Target, the chi subunit of DNA polymerase III from Gammaproteobacteria: MEITFYVLAADAPLSARLNTACRLVDKAWQQNRKVLVQAGGRAEAEAVDELLWSFRAESFIPHHLVGDGPTPPPPVRIGWEDSLPGDSRDILINLGAGIPAGFERFQRVIEIVAGTDAEREQARDHWREYRRLGYAVQAHELKG

Starting design, a minibinder of 83 residues: SLEEFYKKFKEFAEKVKNGEELSDEFSSKMKRKLKKILKKYNKLKEKQGGDLSDEQREKLFGMFNAQFSEEESKFIFKVQLGQ

Backbone model:
Amino acid sequence: MEITFYVLAADAPLSARLNTACRLVDKAWQQNRKVLVQAGGRAEAEAVDELLWSFRAESFIPHHLVGDGPTPPPPVRIGWEDSLPGDSRDILINLGAGIPAGFERFQRVIEIVAGTDAEREQARDHWREYRRLGYAVQAHELKG
Amino acid sequence: SLEEFYKKFKEFAEKVKNGEELSDEFSSKMKRKLKKILKKYNKLKEKQGGDLSDEQREKLFGMFNAQFSEEESKFIFKVQLGQ
């Protein structure tokens, strides 16, 4: 299993974290990968859902909020509840304050490091925890 | 089928673009989802200056099915198009 931290530029705007998540979702979907975006709360999940509709005019990413759509589920789902949905997926994009229980079932886990001191400290906490649990962790710097 | 879906969706989209309001039989959530799909469809057609390709229609179908069950889809087109 691969764990990757995407590190935003220090001067990245506040909106860059969710925009980065949407671009990563788009890339994964183009590669025929199934994605769960785990938000830190309902408001953030709804923001990601809305942004996926609008962030790129040519993007027709099939997605919905967990609990708010039909079966079979689409390639991209967005959740915010502590209990992850049971359907099998390839990639977890974690936007929440904690590491969700059940993250071990994914082939890849993605963390996005934004510019505020609080967000950077949260990312360091997740990095230390993944390493304490014995996982290899990689960082990639995103240039705007 | 994709061909049948797109024929109905295209007729639905044209009616709404020409001023027809979404039916009051649709829930607020259903209306919001439909408005998002229609906005994205119309914006893409405007940008490229023409109808969707077969690949784009397939993607639209997938996006629609992410939001609505087959039963909901039938209800939407029955109510709005009289089918």
């Amino acid at each position: 299993m691969e764990i990757t931290f995407y590190v935003l530029a220090a001067d990245a705007p506040l909106s860059a974290r969710l925009n980065t998540a949407c671009r990563l979702v788009d890339k994964a979907w183009q590669q025929n990968r199934k994605v769960l975006v785990q938000a830190g709360g309902r408001a953030e999940a709804e923001a990601v859902d809305e942004l996926l509709w609008s962030f790129r005019a040519e993007s027709f990413i099939p997605h919905h909020l967990v609990g708010d759509g039909p079966t079979p589920p689409p390639p991209v789902r967005i959740g915010w509840e502590d209990s992850l949905p049971g359907d099998s997926r390839d990639i977890l994009i974690n936007l929440g304050a904690g590491i969700p229980a059940g993250f071990e079932r994914f082939q890849r886990v993605i963390e996005i490091v934004a510019g505020t001191d609080a967000e950077r400290e949260q990312a360091r906490d997740h990095w230390r925890e993944y390493r304490r649990l014995g996982y290899a962790v990689q960082a990639h710097e995103l240039k705007g | 089928s994709l061909e049948e879906f797109y024929k109905k969706f295209k007729e639905f989209a044209e009616k709404v673009k020409n001023g027809e309001e979404l039916s009051d039989e649709f829930s607020s959530k259903m209306k919001r989802k439909l408005k998002k799909i229609l906005k994205k469809y119309n914006k893409l057609k405007e940008k490229q200056g023409g109808d969707l390709s077969d690949e784009q229609r397939e993607k639209l179908f997938g996006m629609f099915n992410a939001q609505f069950s087959e039963e909901e889809s039938k209800f939407i087109f029955k109510v709005q198009l009289g089918q």

The site on the target is mostly loop, including the run from Arg56 to Phe60, Pro62, the turn around Asp68, and Pro74. Helices contribute Trp29, Asp49, Glu50 and Trp53, and a strand contributes His63 and His64. The binder meets it with helix 2, which presents several lysines along with Ile37 and Leu44, and helix 3, which presents Lys59, Leu60, Met63, Ala66 and Gln67. All structures and binding changes here come from computational prediction, with nothing measured at the bench. Each design is compared with the working design, the best so far, which at first is the starting sequence.

The first design, Q67K in helix 3, is predicted to impair binding greatly. The binder's Gln67 rests against target Trp53 and hydrogen bonds to the backbone of target His63. Lysine keeps that bond, touches His63 and adds a salt bridge to target Asp49, but leaves Trp53. The new charge pair apparently cannot replace a neutral amide fitted beside the indole ring.

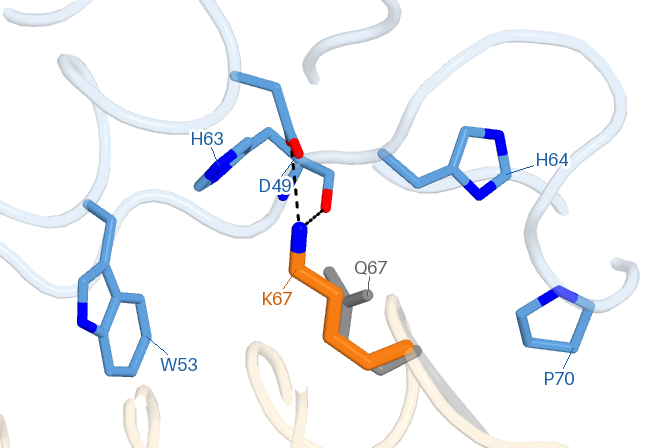
Q67K, with the old side chain in gray, the new one in orange, and target Asp49, Trp53, His63, His64 and Pro70 in blue. Each close-up shows one of several predicted models, with close polar atoms joined by dashes; the text follows the consensus of the predictions, so the two can differ.

With A66T, computed binding goes down. The binder's Ala66 nestles among target Pro62, His63 and Pro74 and makes a backbone hydrogen bond to target His64. Threonine still reaches the prolines but loses both histidine contacts, and binder Lys33 moves its hydrogen bond from target Asp68 to Gly69. A branched side chain may be too bulky to let helix 3 sit close to the strand.

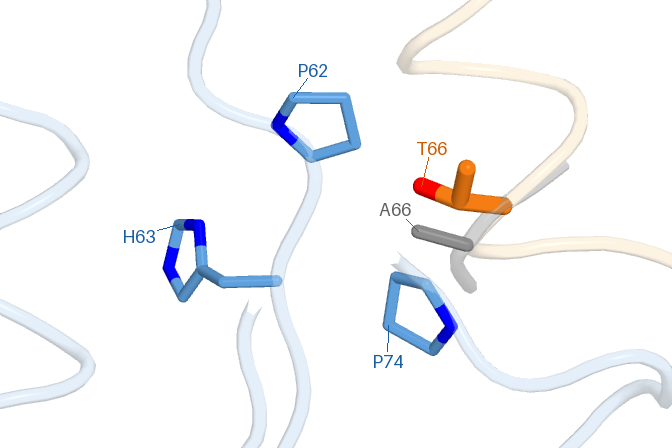
A66T among target Pro62, His63 and Pro74.

A66G makes the binder much less likely to bind, by the model. Glycine only grazes the target residues that surrounded the alanine, and the hydrogen bond to His64 is gone. Taken with threonine, this suggests a niche sized for a methyl group, though glycine may also loosen the helix.

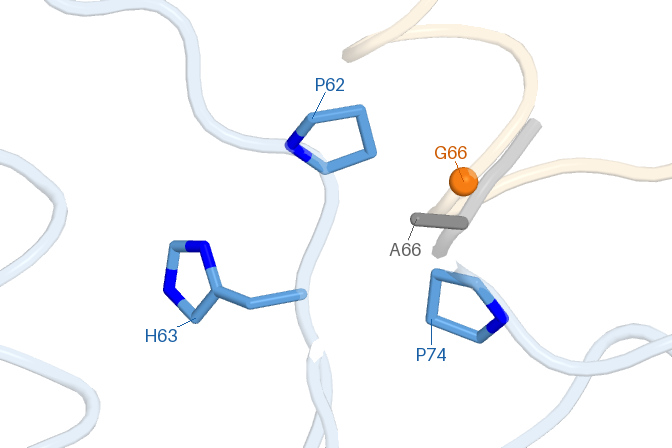
A66G with target Pro62, His63 and Pro74.

L60F leaves predicted binding about the same. The binder's Leu60, in helix 3, lies against target Phe60, and phenylalanine does likewise. Binder Gln56 gains contact with that target ring while binder Lys40 loses it. Either hydrophobic side chain seems able to cover the spot.

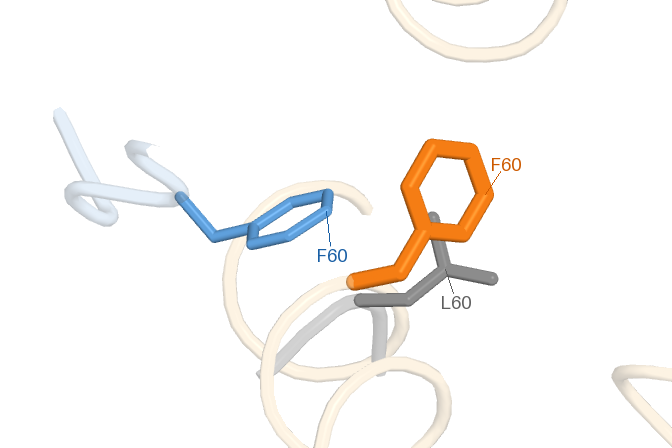
L60F beside target Phe60.

Computed binding falls sharply with Q67W. Tryptophan keeps both the contact with target Trp53 and the bond to the His63 backbone, so its own contacts do not explain the fall. Elsewhere, binder Lys33 and Lys40 lose hydrogen bonds to the backbones of target Asp68 and Ala57, respectively. The large ring may disturb how helix 2 sits.

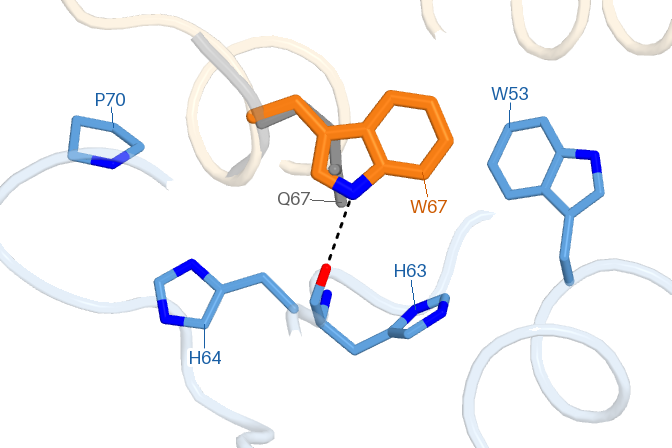
Q67W with target Trp53, His63, His64 and Pro70.

K40A, in helix 2, has no clear effect on predicted binding. The binder's Lys40 donates hydrogen bonds to the backbone of target Trp53, Arg56, Ala57 and Ser59, and leans on Phe60. Alanine retains only the Phe60 contact. Perhaps the cost of taking a charged amine out of water offsets much of what those bonds provide.

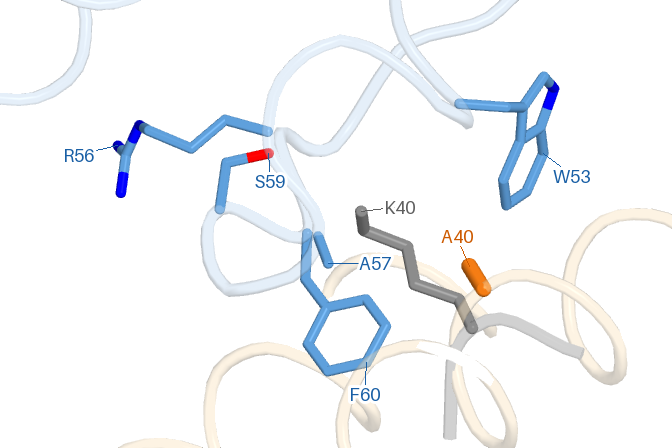
K40A facing target Trp53, Arg56, Ala57, Ser59 and Phe60.

By the model, K59R is about as likely to bind as the working design. Lysine and arginine at this helix 3 position both lie against target Trp29 and Phe60. Each offers a long stem and a positive tip, chemistry that suits aromatic rings.

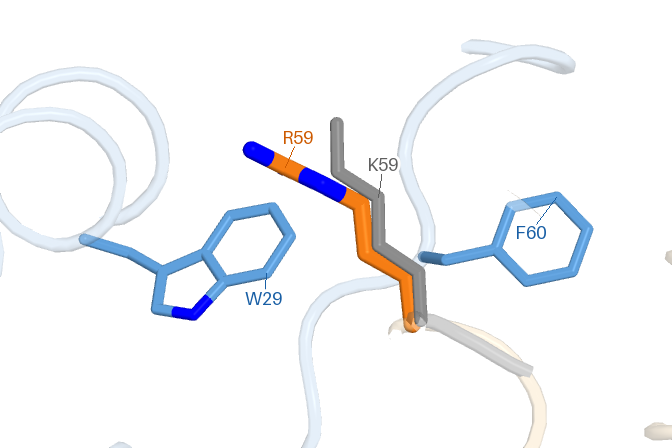
K59R next to target Trp29 and Phe60.

Computed binding holds steady with N65M. The binder's Asn65, in helix 3, only brushes target Pro70, and methionine gets no better hold. The added hydrophobic surface seems to have little to settle against.

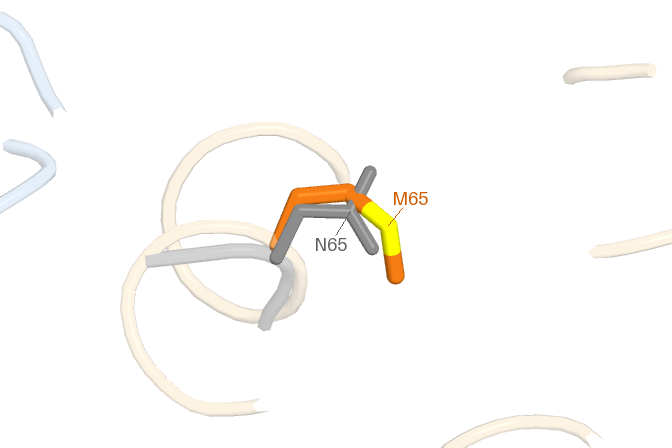
N65M, with no target residue near enough to be drawn.

L44K makes little difference to predicted binding. The binder's Leu44, in helix 2, touches target Glu58 and Phe60. Lysine stays on Phe60, presumably through its hydrocarbon stem, but loses Glu58 and forms no salt bridge with it. An opposite charge nearby does not guarantee a pairing.

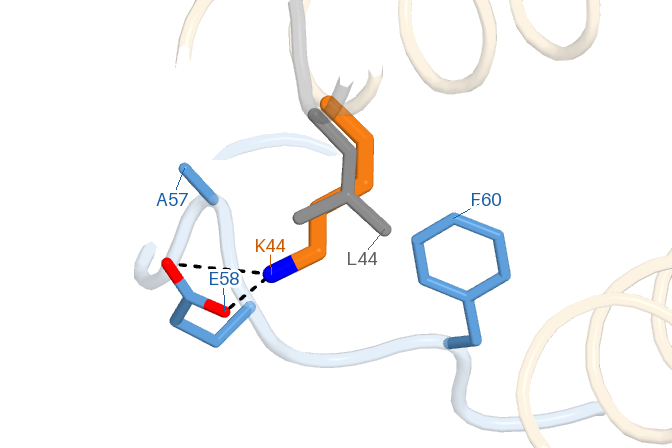
L44K near target Ala57, Glu58 and Phe60.

With K40I, computed binding is again essentially unchanged. Isoleucine gives up the lysine's hydrogen bonds to the target backbone and sits against target Trp53 and Phe60. As with alanine, a nonpolar residue appears adequate in this background.

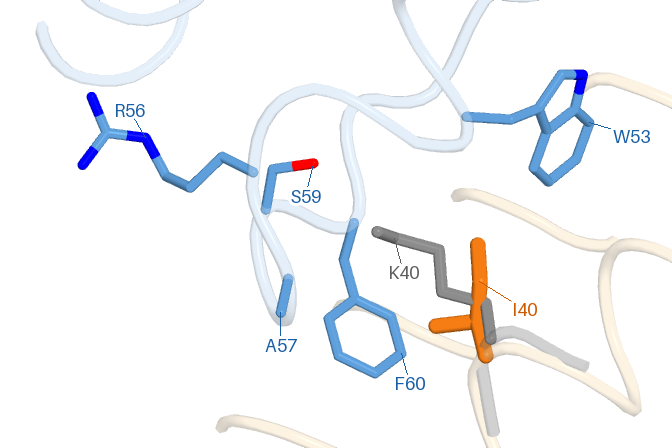
K40I with target Trp53, Arg56, Ala57, Ser59 and Phe60.

G62E is predicted to improve binding. The binder's Gly62, in helix 3, hardly reaches target Pro62, whereas glutamate rests against the proline ring. No salt bridge appears, so the gain plausibly comes from the added surface contact, from a steadier helix once glycine is gone, or both. G62E is carried forward into the working design.

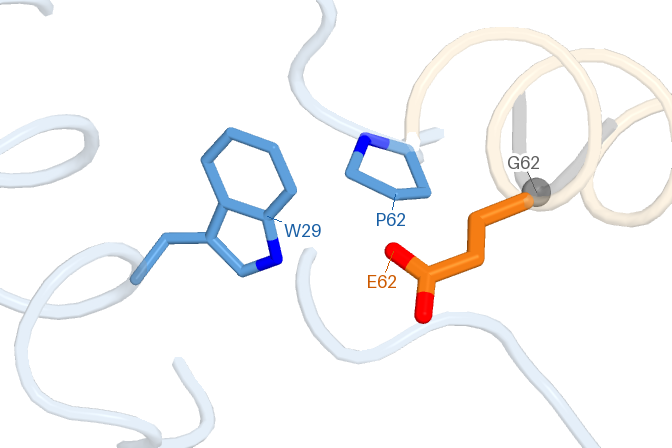
G62E with target Trp29 and Pro62.

M30Q lowers computed binding. Neither methionine nor glutamine at this helix 2 position keeps in touch with the target, so the contacts offer no explanation. Methionine may support the binder's own fold, close to the target-facing Lys29 and Lys33.

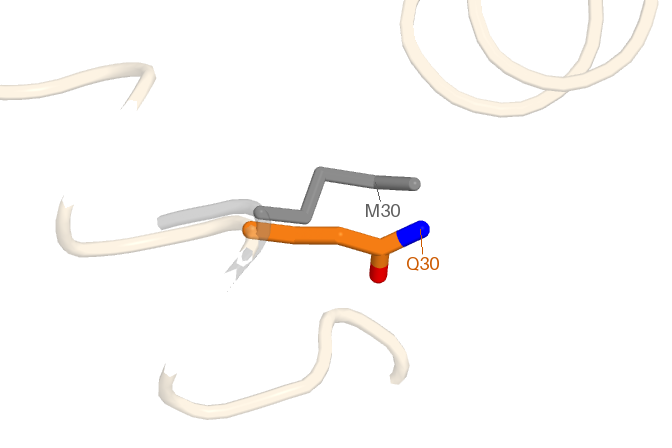
M30Q, with no target residue within drawing range.

K40A, now made alongside Glu62, is predicted to impair binding. As before, alanine loses the hydrogen bonds to the target backbone and keeps Phe60. This time it also gives up the lysine's contact with the side of target Ser59, and binder Ala66 loses target His63. The lysine may matter more in this slightly altered interface, so a substitution that is neutral in one background needs checking in the next.

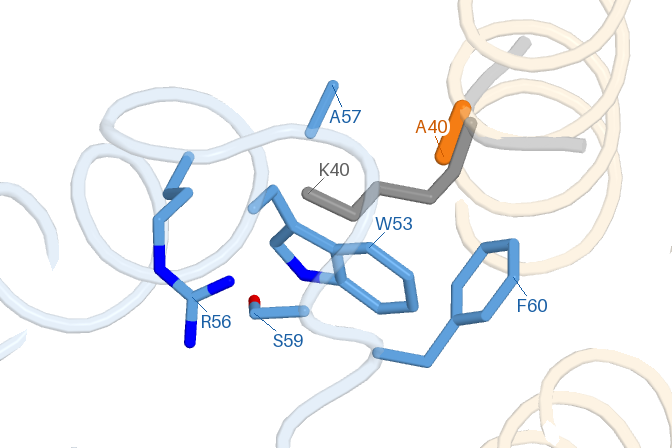
K40A in the Glu62 background, with target Trp53, Arg56, Ala57, Ser59 and Phe60.

The L60N design is far less likely to bind, by the model. Asparagine makes only glancing contact with target Phe60, where leucine sat firmly, and the binder shifts on the target. Since phenylalanine was tolerated, the likely requirement is a sizeable hydrophobic group, which a short polar amide cannot supply.

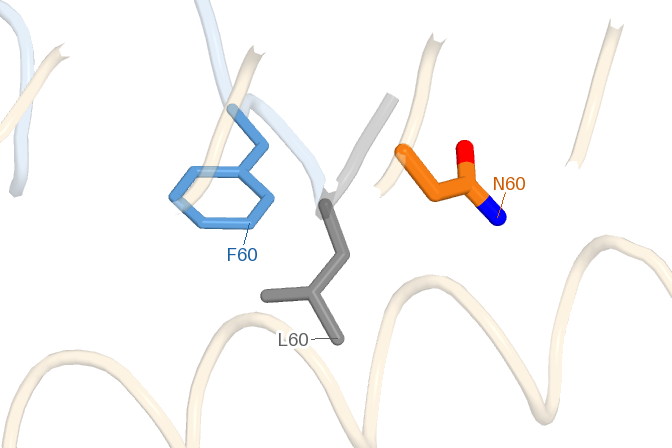
L60N beside target Phe60.

M63I barely moves computed binding. The binder's Met63, in helix 3, touches target Trp53 and Phe60, and isoleucine extends this to target Ile61 and Pro62. Meanwhile binder Lys40 loses its close fit against target Ser59, and binder Ala66 loses target His63. The local gains may be cancelled by those losses.

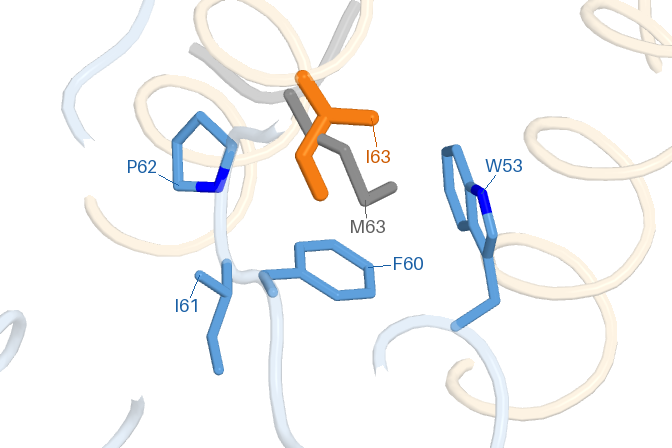
M63I among target Trp53, Phe60, Ile61 and Pro62.

Computed binding goes up with M63A. Alanine still reaches target Trp53 and Phe60, and binder Lys47 gains contact with target Ala57. Binder Lys36 loses its salt bridge to target Glu50, Lys40 its close fit against Ser59, and Lys59 its contact with Trp29. A small side chain may let the helix settle against the aromatic rings more comfortably than methionine or isoleucine does. M63A joins G62E in the working design.

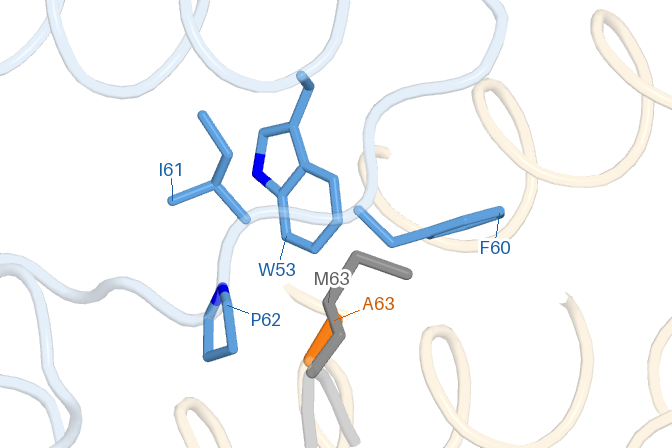
M63A with target Trp53, Phe60, Ile61 and Pro62.

N65G is predicted to impair binding. Glycine, like asparagine, only skims target Pro70, so no lost contact accounts for the result. Methionine was tolerated here earlier, which points to glycine's flexibility weakening helix 3 just before the binder's Ala66 and Gln67.

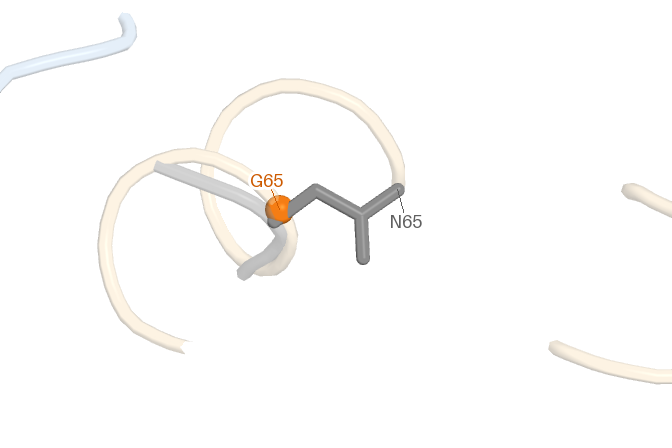
N65G, with no target residue close enough to show.

L60F, repeated with Glu62 and Ala63 in place, leaves the binder about as likely to bind, by the model. The new ring lies against target Phe60 just as leucine does. Extra hydrophobic bulk again seems to add nothing, and Leu60 stays.

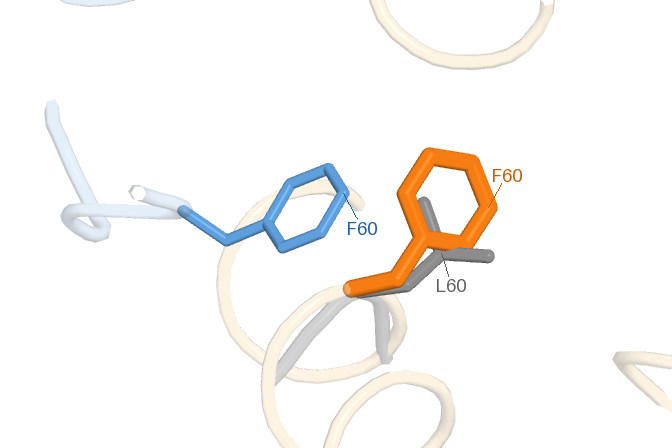
L60F in the Glu62 and Ala63 background, beside target Phe60.

The best design overall carries G62E and M63A: SLEEFYKKFKEFAEKVKNGEELSDEFSSKMKRKLKKILKKYNKLKEKQGGDLSDEQREKLFEAFNAQFSEEESKFIFKVQLGQ

It is predicted to bind much better than the starting design, and its interface is modelled with confidence.

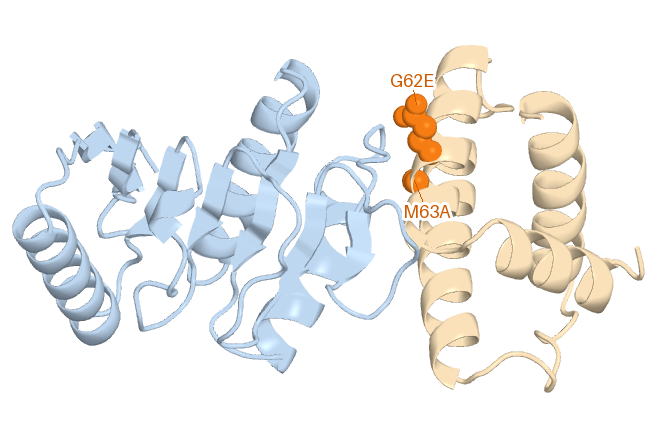
The final complex, with the target in pale blue, the binder in pale orange, and the side chains that differ from the start as orange spheres.

The predictions favor a binder that covers target Trp53 and Phe60 and holds helix 3 close to the strand at His63 and His64. On that helix, they favor leucine or phenylalanine at position 60, glutamate over glycine at 62, and alanine over larger hydrophobic residues at 63. Position 66 does best with alanine in its niche between the target's prolines, and position 67 with glutamine, which touches Trp53 while bonding to the His63 backbone.

On helix 2, Lys40 is worth keeping for its hydrogen bonds to the target loop, and Met30 is preferred to glutamine despite lying off the interface. In the final model, binder Ile37 lies against target Trp53, Lys33 bonds to the backbone of target Asp68, and Lys29, Lys36 and Lys47 pair with target Asp68, Asp49 and Glu58, though none of these binder positions was varied. There is some latitude for lysine at binder position 44, arginine at 59 and methionine at 65. The substitutions to avoid, by these predictions, are a short polar residue at 60, glycine at 65 or 66, threonine at 66, and lysine or tryptophan at 67.